# A nanobody against an anti-sigma factor antagonist

The target is an anti-sigma factor antagonist from a Spirochaetota bacterium.

Target sequence: MFIETTKLDSILVITPHEDIIRENSEDLERAIFTNINKSTTDVILDCKHVQYINSFSLGTLVKIHQKLEENSRKLHFLNVAPSIKTLFKITRVLDYFSLIDSIDNVKNKK

Starting nanobody, numbered sequentially along the chain: EVQLVESGGGVVQPGGSLRLSCVASRIDVGSTIMAWYRQTPGNQRDWLATIIPLGFTFYADSVKGRFTVSRDNAKNTVYLQMNSLRPEDTALYYCRDLGNDYWGQGTLVTVSS

Here is the predicted structure of the unmutated complex.
């Protein structure tokens, strides 16, 4: 899985270039946690290239969210496609996920 | 094609308990999003509970603390444990595979004194 990584102070931005499916969800998890350091408070998953998230990888995203929360970090989703928002809503994970419209939403609230 | 068969419905007194089962075929219940709904006559199907891969669960406020969704991957079965049942829980109960958009036929639960 091709994944771009950008660090902006305490914010880690992860940009996958493929859909998130069972076969690559472990690669995504590894990319996130390998790039976290002690100063990292927020992780932004930029979904601008993601059209689809399968049922199995939804479980992986909840796992990532919980691992981050256990260490006082937050996961945010940026550029989420309408079909993926619908999946989050019907499965009820939307209430647990932070969806943002821009990176500035995270910077301005610090 | 996916088939979902609910069972375990019946008549129970208020305050009682029931466990519903949803046996699935042609899918792995541990790899998809499974949910329970219920419906009374003339109304839409109401969402109750969801279980997603890796075992995370979510509940409607109306049943939180009384109902528990779980699964047994070896039996390819999803359960709904219903405790402290009330007359307003009387409904037709459905399991649903949200990932593939399949519904079971439903099992009837009647809570009456």
């Amino acid at each position: 899985m091709f994944i771009e990584t950008t660090k902006l102070d305490s914010i880690l931005v992860i940009t996958p270039h493929e859909d998130i499916i069972r076969e690559n969800s472990e690669d995504l998890e590894r990319a996130i946690f390998t790039n976290i350091n002690k100063s990292t408070t927020d992780v932004i998953l930029d979904c601008k290239h993601v059209q689809y998230i399968n049922s199995f990888s939804l479980g992986t995203l909840v796992k990532i969210h919980q691992k981050l929360e256990e260490n006082s970090r937050k996961l945010h989703f940026l550029n989420v496609a309408p079909s993926i928002k619908t999946l989050f809503k019907i499965t009820r994970v939307l209430d647990y996920f932070s969806l943002i419209d821009s990176i500035d939403n995270v910077k301005n609230k610090k | 094609e996916v088939q979902l068969v609910e069972s375990g419905g019946g008549v129970v007194q208020p305050g009682g308990s029931l466990r519903l089962s949803c046996v699935a075929s042609r899918i792995d219940v541990g790899s998809t999003i499974m949910a329970w709904y219920r419906q009374t006559p003339g109304n839409q199907r109401d969402w109750l509970a969801t279980i997603i891969p890796l075992g995370f669960t979510f509940y409607a406020d109306s049943v939180k603390g009384r109902f528990t969704v779980s699964r047994d991957n070896a039996k390819n079965t999803v359960y709904l444990q219903m405790n402290s049942l009330r007359p307003e829980d009387t409904a037709l109960y459905y399991c649903r595979d949200l990932g593939n958009d399949y519904w079971g036929q439903g099992t009837l639960v009647t809570v009456s004194s």

All structures and binding outcomes here are computational estimates, and none has been measured.

## Around the target helix from Ser55 to Gln66

The first trial makes two changes in the binder's CDR2, Ile52→Thr and Leu54→Gln. Predicted affinity for the target worsens. Ile52 lies against target Gly59 and Val62, whereas the smaller threonine keeps only Gly59. Gln54 gives up leucine's contact with target Lys63 but hydrogen-bonds to target Thr60 and the backbone of target Phe56. These mixed gains and losses do not clearly explain the decline. The starting design remains the current lead.

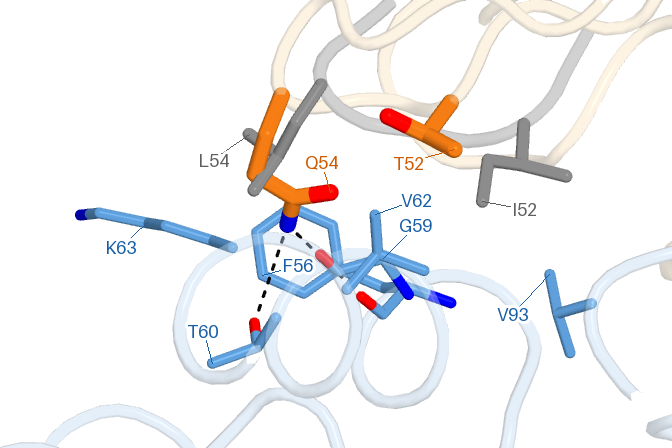
Ile52→Thr and Leu54→Gln, with old side chains in gray, new ones in orange, and target residues including Phe56, Gly59, Thr60 and Val62 in blue. Here and below, any dashes link polar atoms that lie close in one sampled model; the text counts only contacts that most of the models share.

From what the model says, Ile33→Leu in CDR1 with Gly99→Ser in CDR3 likely enhances binding. Leu33 meets the same target residues as isoleucine: Ser55, Leu58 and Thr91. Gly99 only grazes target Ser55, while serine supplies a side chain and forms a hydrogen bond to it. That link may help, though so may leucine's different shape. Both changes enter the current lead.

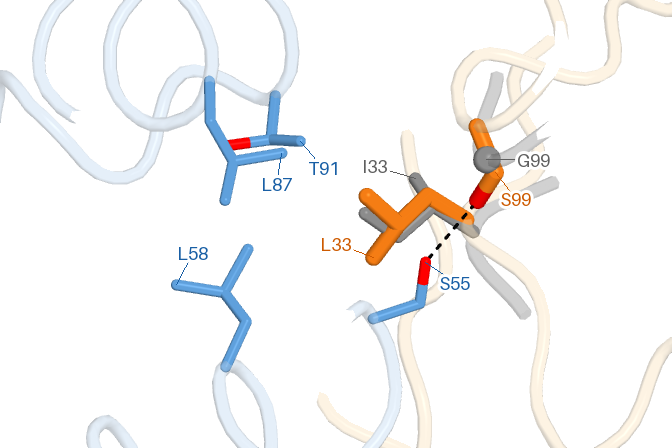
Ile33→Leu and Gly99→Ser beside target Ser55, Leu58, Leu87 and Thr91.

Consider Ile52→Pro with Ser99→Thr. Relative to the current lead, predicted affinity is sharply lowered. In the lead, Ile52 touches target Leu58 and Val62, and Ser99 bonds to target Ser55. The variant cannot be placed reliably, so its contacts are unknown. Proline restricts the backbone and could distort CDR2, but it is not tested alone. Neither change is kept.

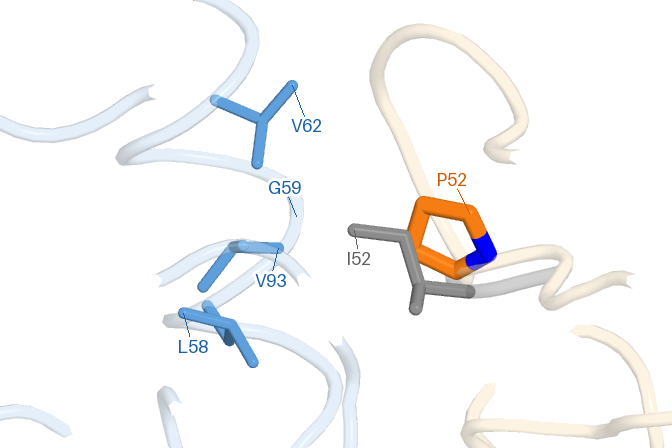
Ile52→Pro near target Leu58, Gly59, Val62 and Val93.

In the variant with Pro53→Thr and Leu54→Tyr, modelled binding is much weaker than in the current lead. Thr53 loses proline's contact with target Ser55 and hydrogen-bonds to the target backbone at Phe56 and Gly59. Tyr54 still reaches target Gly59 and Lys63 but trades target Phe56 for Thr60. Elsewhere, binder Ser31 loses its bond to target Arg22, and binder Ile52 and Phe56 lose some packing. Removing a rigid proline while enlarging its neighbor may shift the loop. The lead stands.

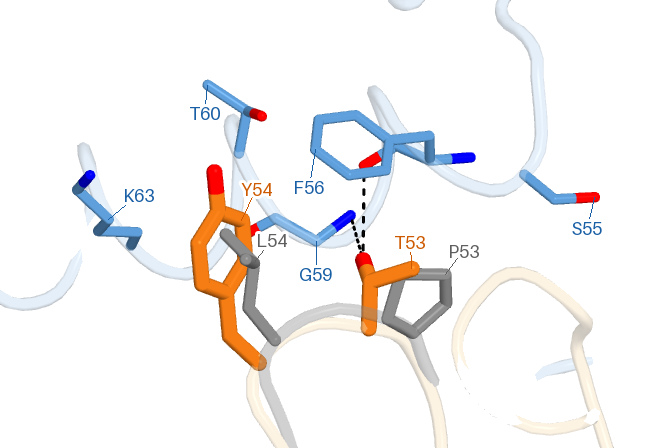
Pro53→Thr and Leu54→Tyr along target Ser55, Phe56, Gly59, Thr60 and Lys63.

## The surface around target Val62, Thr91 and Val93

The next trial pairs Thr32→Asn with Phe58→Leu. Computed affinity worsens greatly. Either residue at binder position 32 only brushes target Ser55. Phe58 rests against target Val62, Val93 and Tyr96, while leucine keeps the last two and exchanges Val62 for Arg92. Binder Ile52 and Phe56 also lose packing. The broad ring may span this patch better, although the paired changes leave the cause open. Both are dropped.

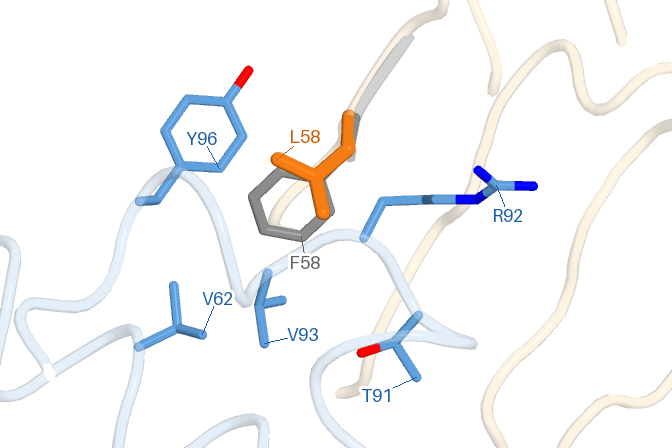
Phe58→Leu among target Val62, Arg92, Val93 and Tyr96.

By the model's account, Thr50→Leu with Ile52→Phe likely diminishes binding severely. In the current lead, Thr50 sits against target Thr91, and Ile52 against target Leu58 and Val62. Both replacements are larger, so crowding is plausible, but there is no dependable structure in which to check. The lead is unchanged.

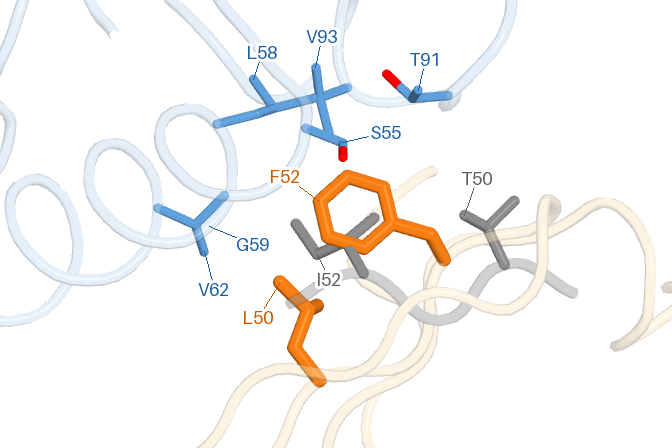
Thr50→Leu and Ile52→Phe near target Leu58, Val62, Thr91 and Val93.

Take Thr50→His with Phe56→His on the binder. Expected affinity falls far below that of the current lead. Binder Phe56 ordinarily covers target Gly59, Val62, Lys63 and Gln66, while Thr50 meets target Thr91. Polar histidine rings may suit these packing roles poorly, though the variant's placement is too uncertain to show it. The pair is set aside.

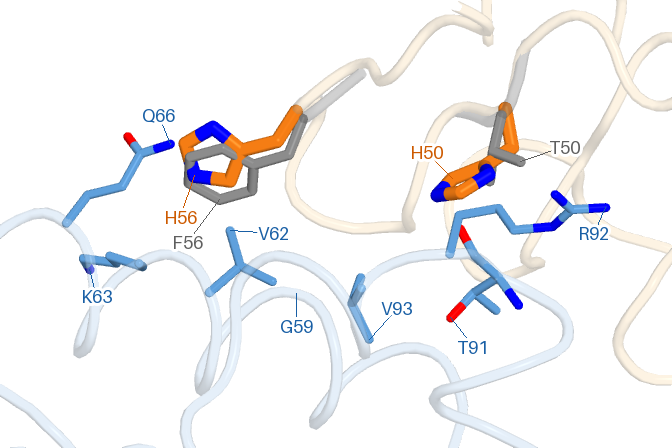
Thr50→His and Phe56→His, laid onto the earlier design's pose, beside target Val62, Lys63, Gln66 and Thr91.

With Leu33→Phe and Leu54→Gln, the predicted bond with the target is stronger than in the current lead. Phe33 keeps target Leu58 and Thr91, leaves Ser55, and extends to Gly59 and Val93. Because glycine has no side chain, it leaves room on a helix for a ring to settle. Gln54 retains packing against target Gly59 and Lys63, and its amide adds hydrogen bonding to target Thr60 and the backbone of target Phe56. Binder Thr32 gains a bond to target Ser55, while CDR2 sheds some packing.

Both changes join the lead. Gln54 also appears in the unfavorable first trial, so its value cannot be read from either pair alone.

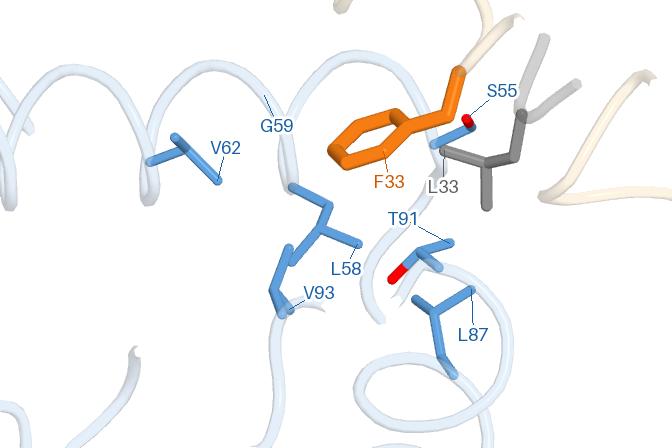
Leu33→Phe among target Ser55, Leu58, Gly59, Thr91 and Val93.

Next come Phe33→His and Pro53→Phe. Predicted affinity worsens steeply, and no trustworthy arrangement of the complex emerges. Histidine would bring polarity to the largely nonpolar target patch under Phe33, and phenylalanine would replace a compact proline lying against target Phe56. Either could be disruptive, and neither is retained.

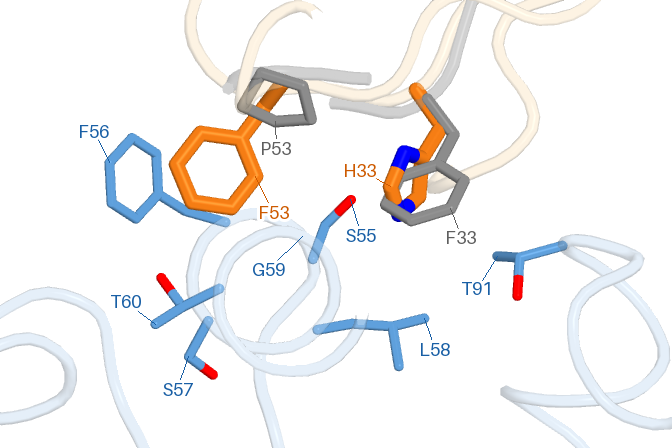
Phe33→His and Pro53→Phe, laid onto the earlier design's pose, near target Phe56, Leu58, Gly59 and Thr91.

## The center and its flanks at target Arg22 and Tyr96

The model suggests that Phe58→Met with Ser99→Pro likely has little effect on binding. Met58 stays on target Tyr96 but loses Val62. Pro99 exchanges serine's hydrogen bond to target Ser55 for packing against target Thr91, and binder Thr32 also loses its bond to Ser55. New packing may offset these losses, which suggests that position 99 need not be polar. The current lead stays in place.

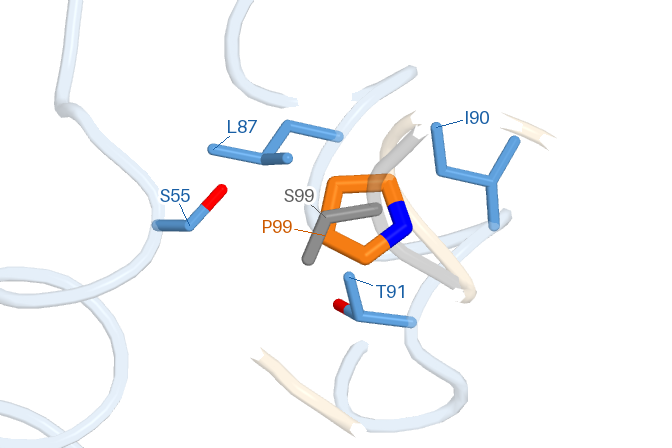
Ser99→Pro beside target Ser55, Leu87, Ile90 and Thr91.

Consider Phe33→Ile with Gln54→Leu, both returns to starting residues. Relative to the current lead, computed affinity is lowered. Ile33 reaches target Ser55 and Thr91 but misses Leu58, Gly59 and Val93, and Leu54 cannot make glutamine's side-chain hydrogen bonds. Some packing returns elsewhere in CDR2, apparently too little to compensate. The lead keeps Phe33 and Gln54.

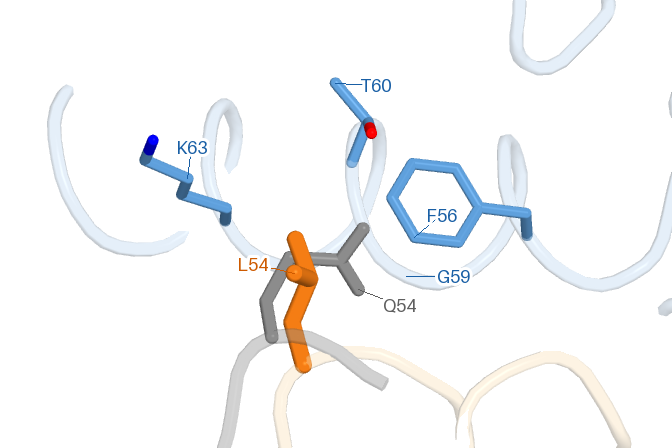
Gln54→Leu against target Phe56, Gly59, Thr60 and Lys63.

In the variant carrying Ser31→Lys and Phe58→Met, predicted binding is far weaker than in the current lead. Ser31 hydrogen-bonds to target Arg22, whereas lysine puts a positive charge against that positive side chain. Met58 keeps target Tyr96 and trades Val62 for Val93. Since Met58 is tolerated alongside Pro99, charge repulsion is the likelier cause, though it is not isolated. Both changes are discarded.

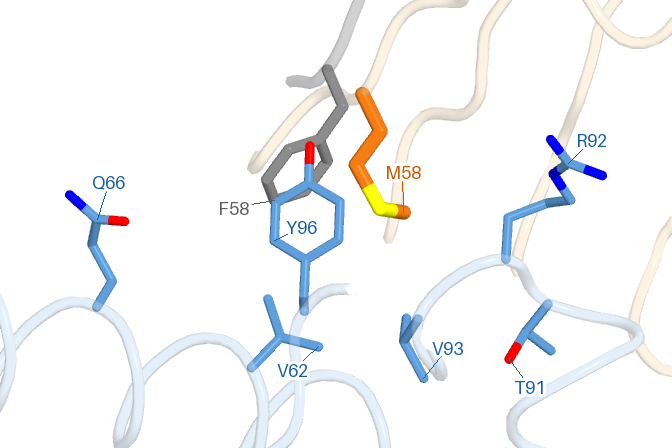
Phe58→Met near target Val62, Val93 and Tyr96.

The following trial combines Phe33→Ser and Pro53→Ile. Modelled affinity worsens drastically. Serine is too small to cover target Leu58, Gly59, Thr91 and Val93 as the ring does, and isoleucine removes proline's constraint beside target Phe56. The variant has no reliable placement, so these explanations are conjecture, and neither change is kept.

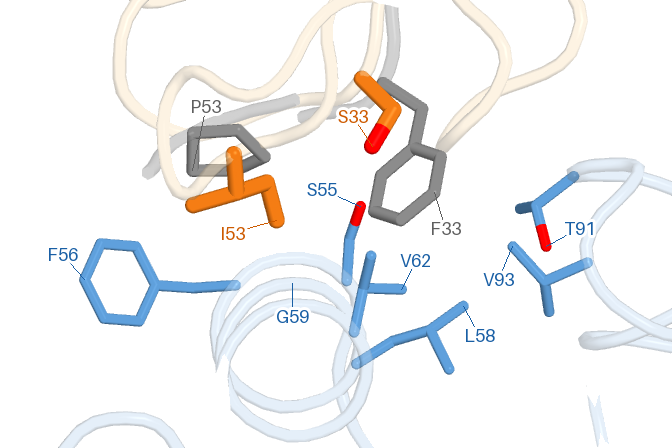
Phe33→Ser and Pro53→Ile, laid onto the earlier design's pose, near target Phe56, Leu58, Gly59, Thr91 and Val93.

From what the model predicts, Phe58→Leu with Ser99→Gly likely diminishes binding greatly. Binder Leu58 holds target Tyr96 but not Val62, and Gly99 loses the hydrogen bond to target Ser55. Binder Gln54 also loses part of its contact with target Thr60. Trimming two separate side chains may loosen the whole fit, and the current lead is retained.

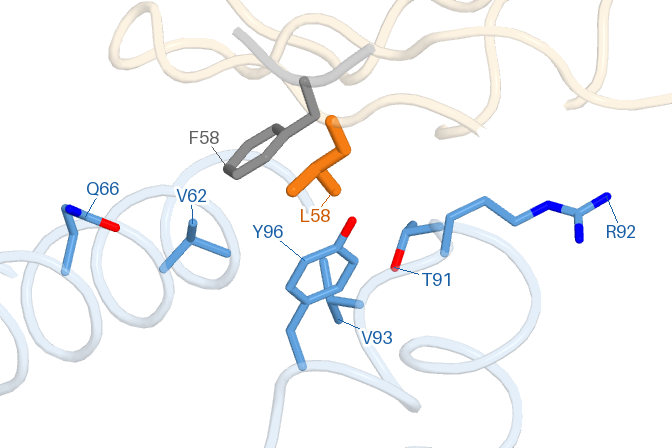
Phe58→Leu near target Val62, Val93 and Tyr96.

Now take Asp28→Gly with Phe56→Arg on the binder. Relative to the current lead, predicted affinity is lowered. Asp28 only skims target Arg22, and glycine makes no lasting contact. Arg56 keeps target Gln66, leaves Lys63 and hydrogen-bonds to Tyr96. Binder Ser31 loses its bond to target Arg22. Both changes make the binder more positive near basic target residues, which may outweigh the new bond. Neither is adopted.

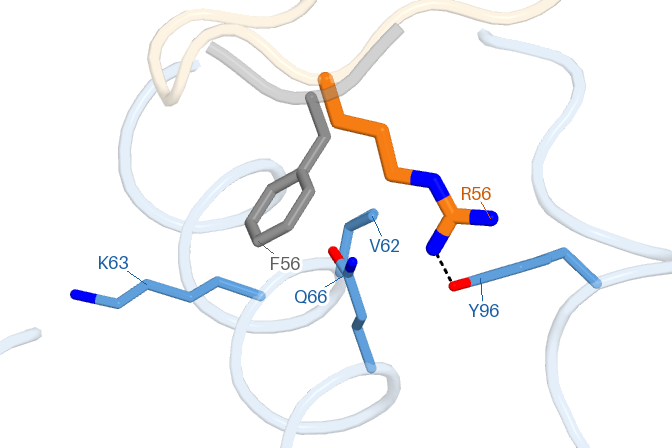
Phe56→Arg beside target Val62, Lys63, Gln66 and Tyr96.

## CDR3 and the target stretch from Leu87 to Arg92

With Phe33→Ile and Leu98→Ser, expected binding is much weaker than in the current lead. Leu98 lies against target Thr91 and Arg92, adjoining the patch under Phe33. Shrinking both side chains probably removes much of the nonpolar contact there, although the variant cannot be positioned with confidence. The lead stands.

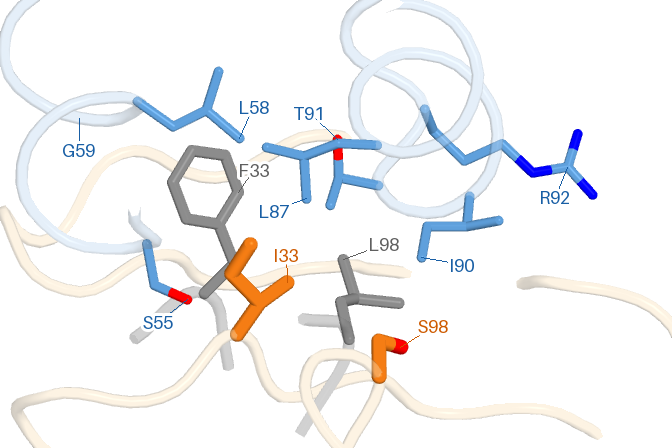
Phe33→Ile and Leu98→Ser near target Leu58, Gly59, Thr91 and Arg92.

The next pair is Ile52→Thr and Ser99→Val. Predicted affinity improves. Val99 replaces the hydrogen bond to target Ser55 with packing against Ser55 and Leu87. Thr52 withdraws from target Gly59 and scarcely reaches Val62, but binder Phe33 now covers Val62. The backbone of binder Ser31 gains a bond to target Ser55 as binder Thr32 loses its own, and binder Gln54 gives up some packing. The ring at 33, absent in the first trial, may make a smaller residue at 52 affordable. Both changes are carried forward.

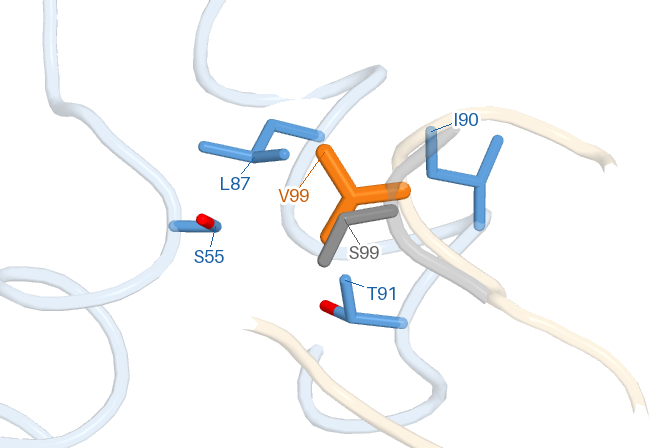
Ser99→Val beside target Ser55, Leu87, Ile90 and Thr91.

## The whole interface

The best design carries Ile33→Phe, Ile52→Thr, Leu54→Gln and Gly99→Val. It is predicted to bind far better than the start, with a confidently modelled interface.

Final sequence: EVQLVESGGGVVQPGGSLRLSCVASRIDVGSTFMAWYRQTPGNQRDWLATITPQGFTFYADSVKGRFTVSRDNAKNTVYLQMNSLRPEDTALYYCRDLVNDYWGQGTLVTVSS

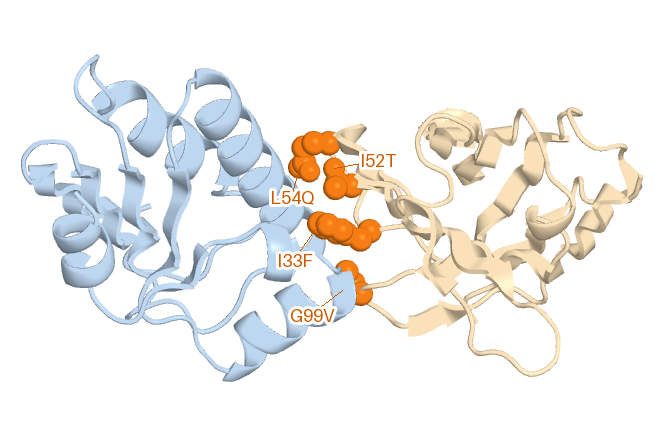
The final complex, with the target pale blue, the binder pale orange, and side chains that differ from the start as orange spheres.

The predictions favor a nonpolar center with neutral hydrogen-bonding groups beside it, though every trial changes two residues, so individual preferences are inferred. At binder position 33, they favor a phenyl ring spanning target Leu58, Gly59, Val62, Thr91 and Val93. Binder Phe56 and Phe58 extend that packing toward target Lys63, Gln66 and Tyr96, and framework Trp47 meets target Arg92. In CDR3, aliphatic Leu98 and Val99 suit target Thr91 and Leu87. Along the target's Ser55 to Thr60, the favored binder residues are a small Ser31, a rigid Pro53 and a hydrogen-bonding Gln54.

The predictions disfavor pairs that put small or polar residues at binder position 33 or 98, add bulk at 50 or 52, replace Pro53, put leucine at 58, or bring positive charge near target Arg22 or Lys63. They also suggest that a new hydrogen bond does not guarantee higher predicted affinity when nearby packing is lost.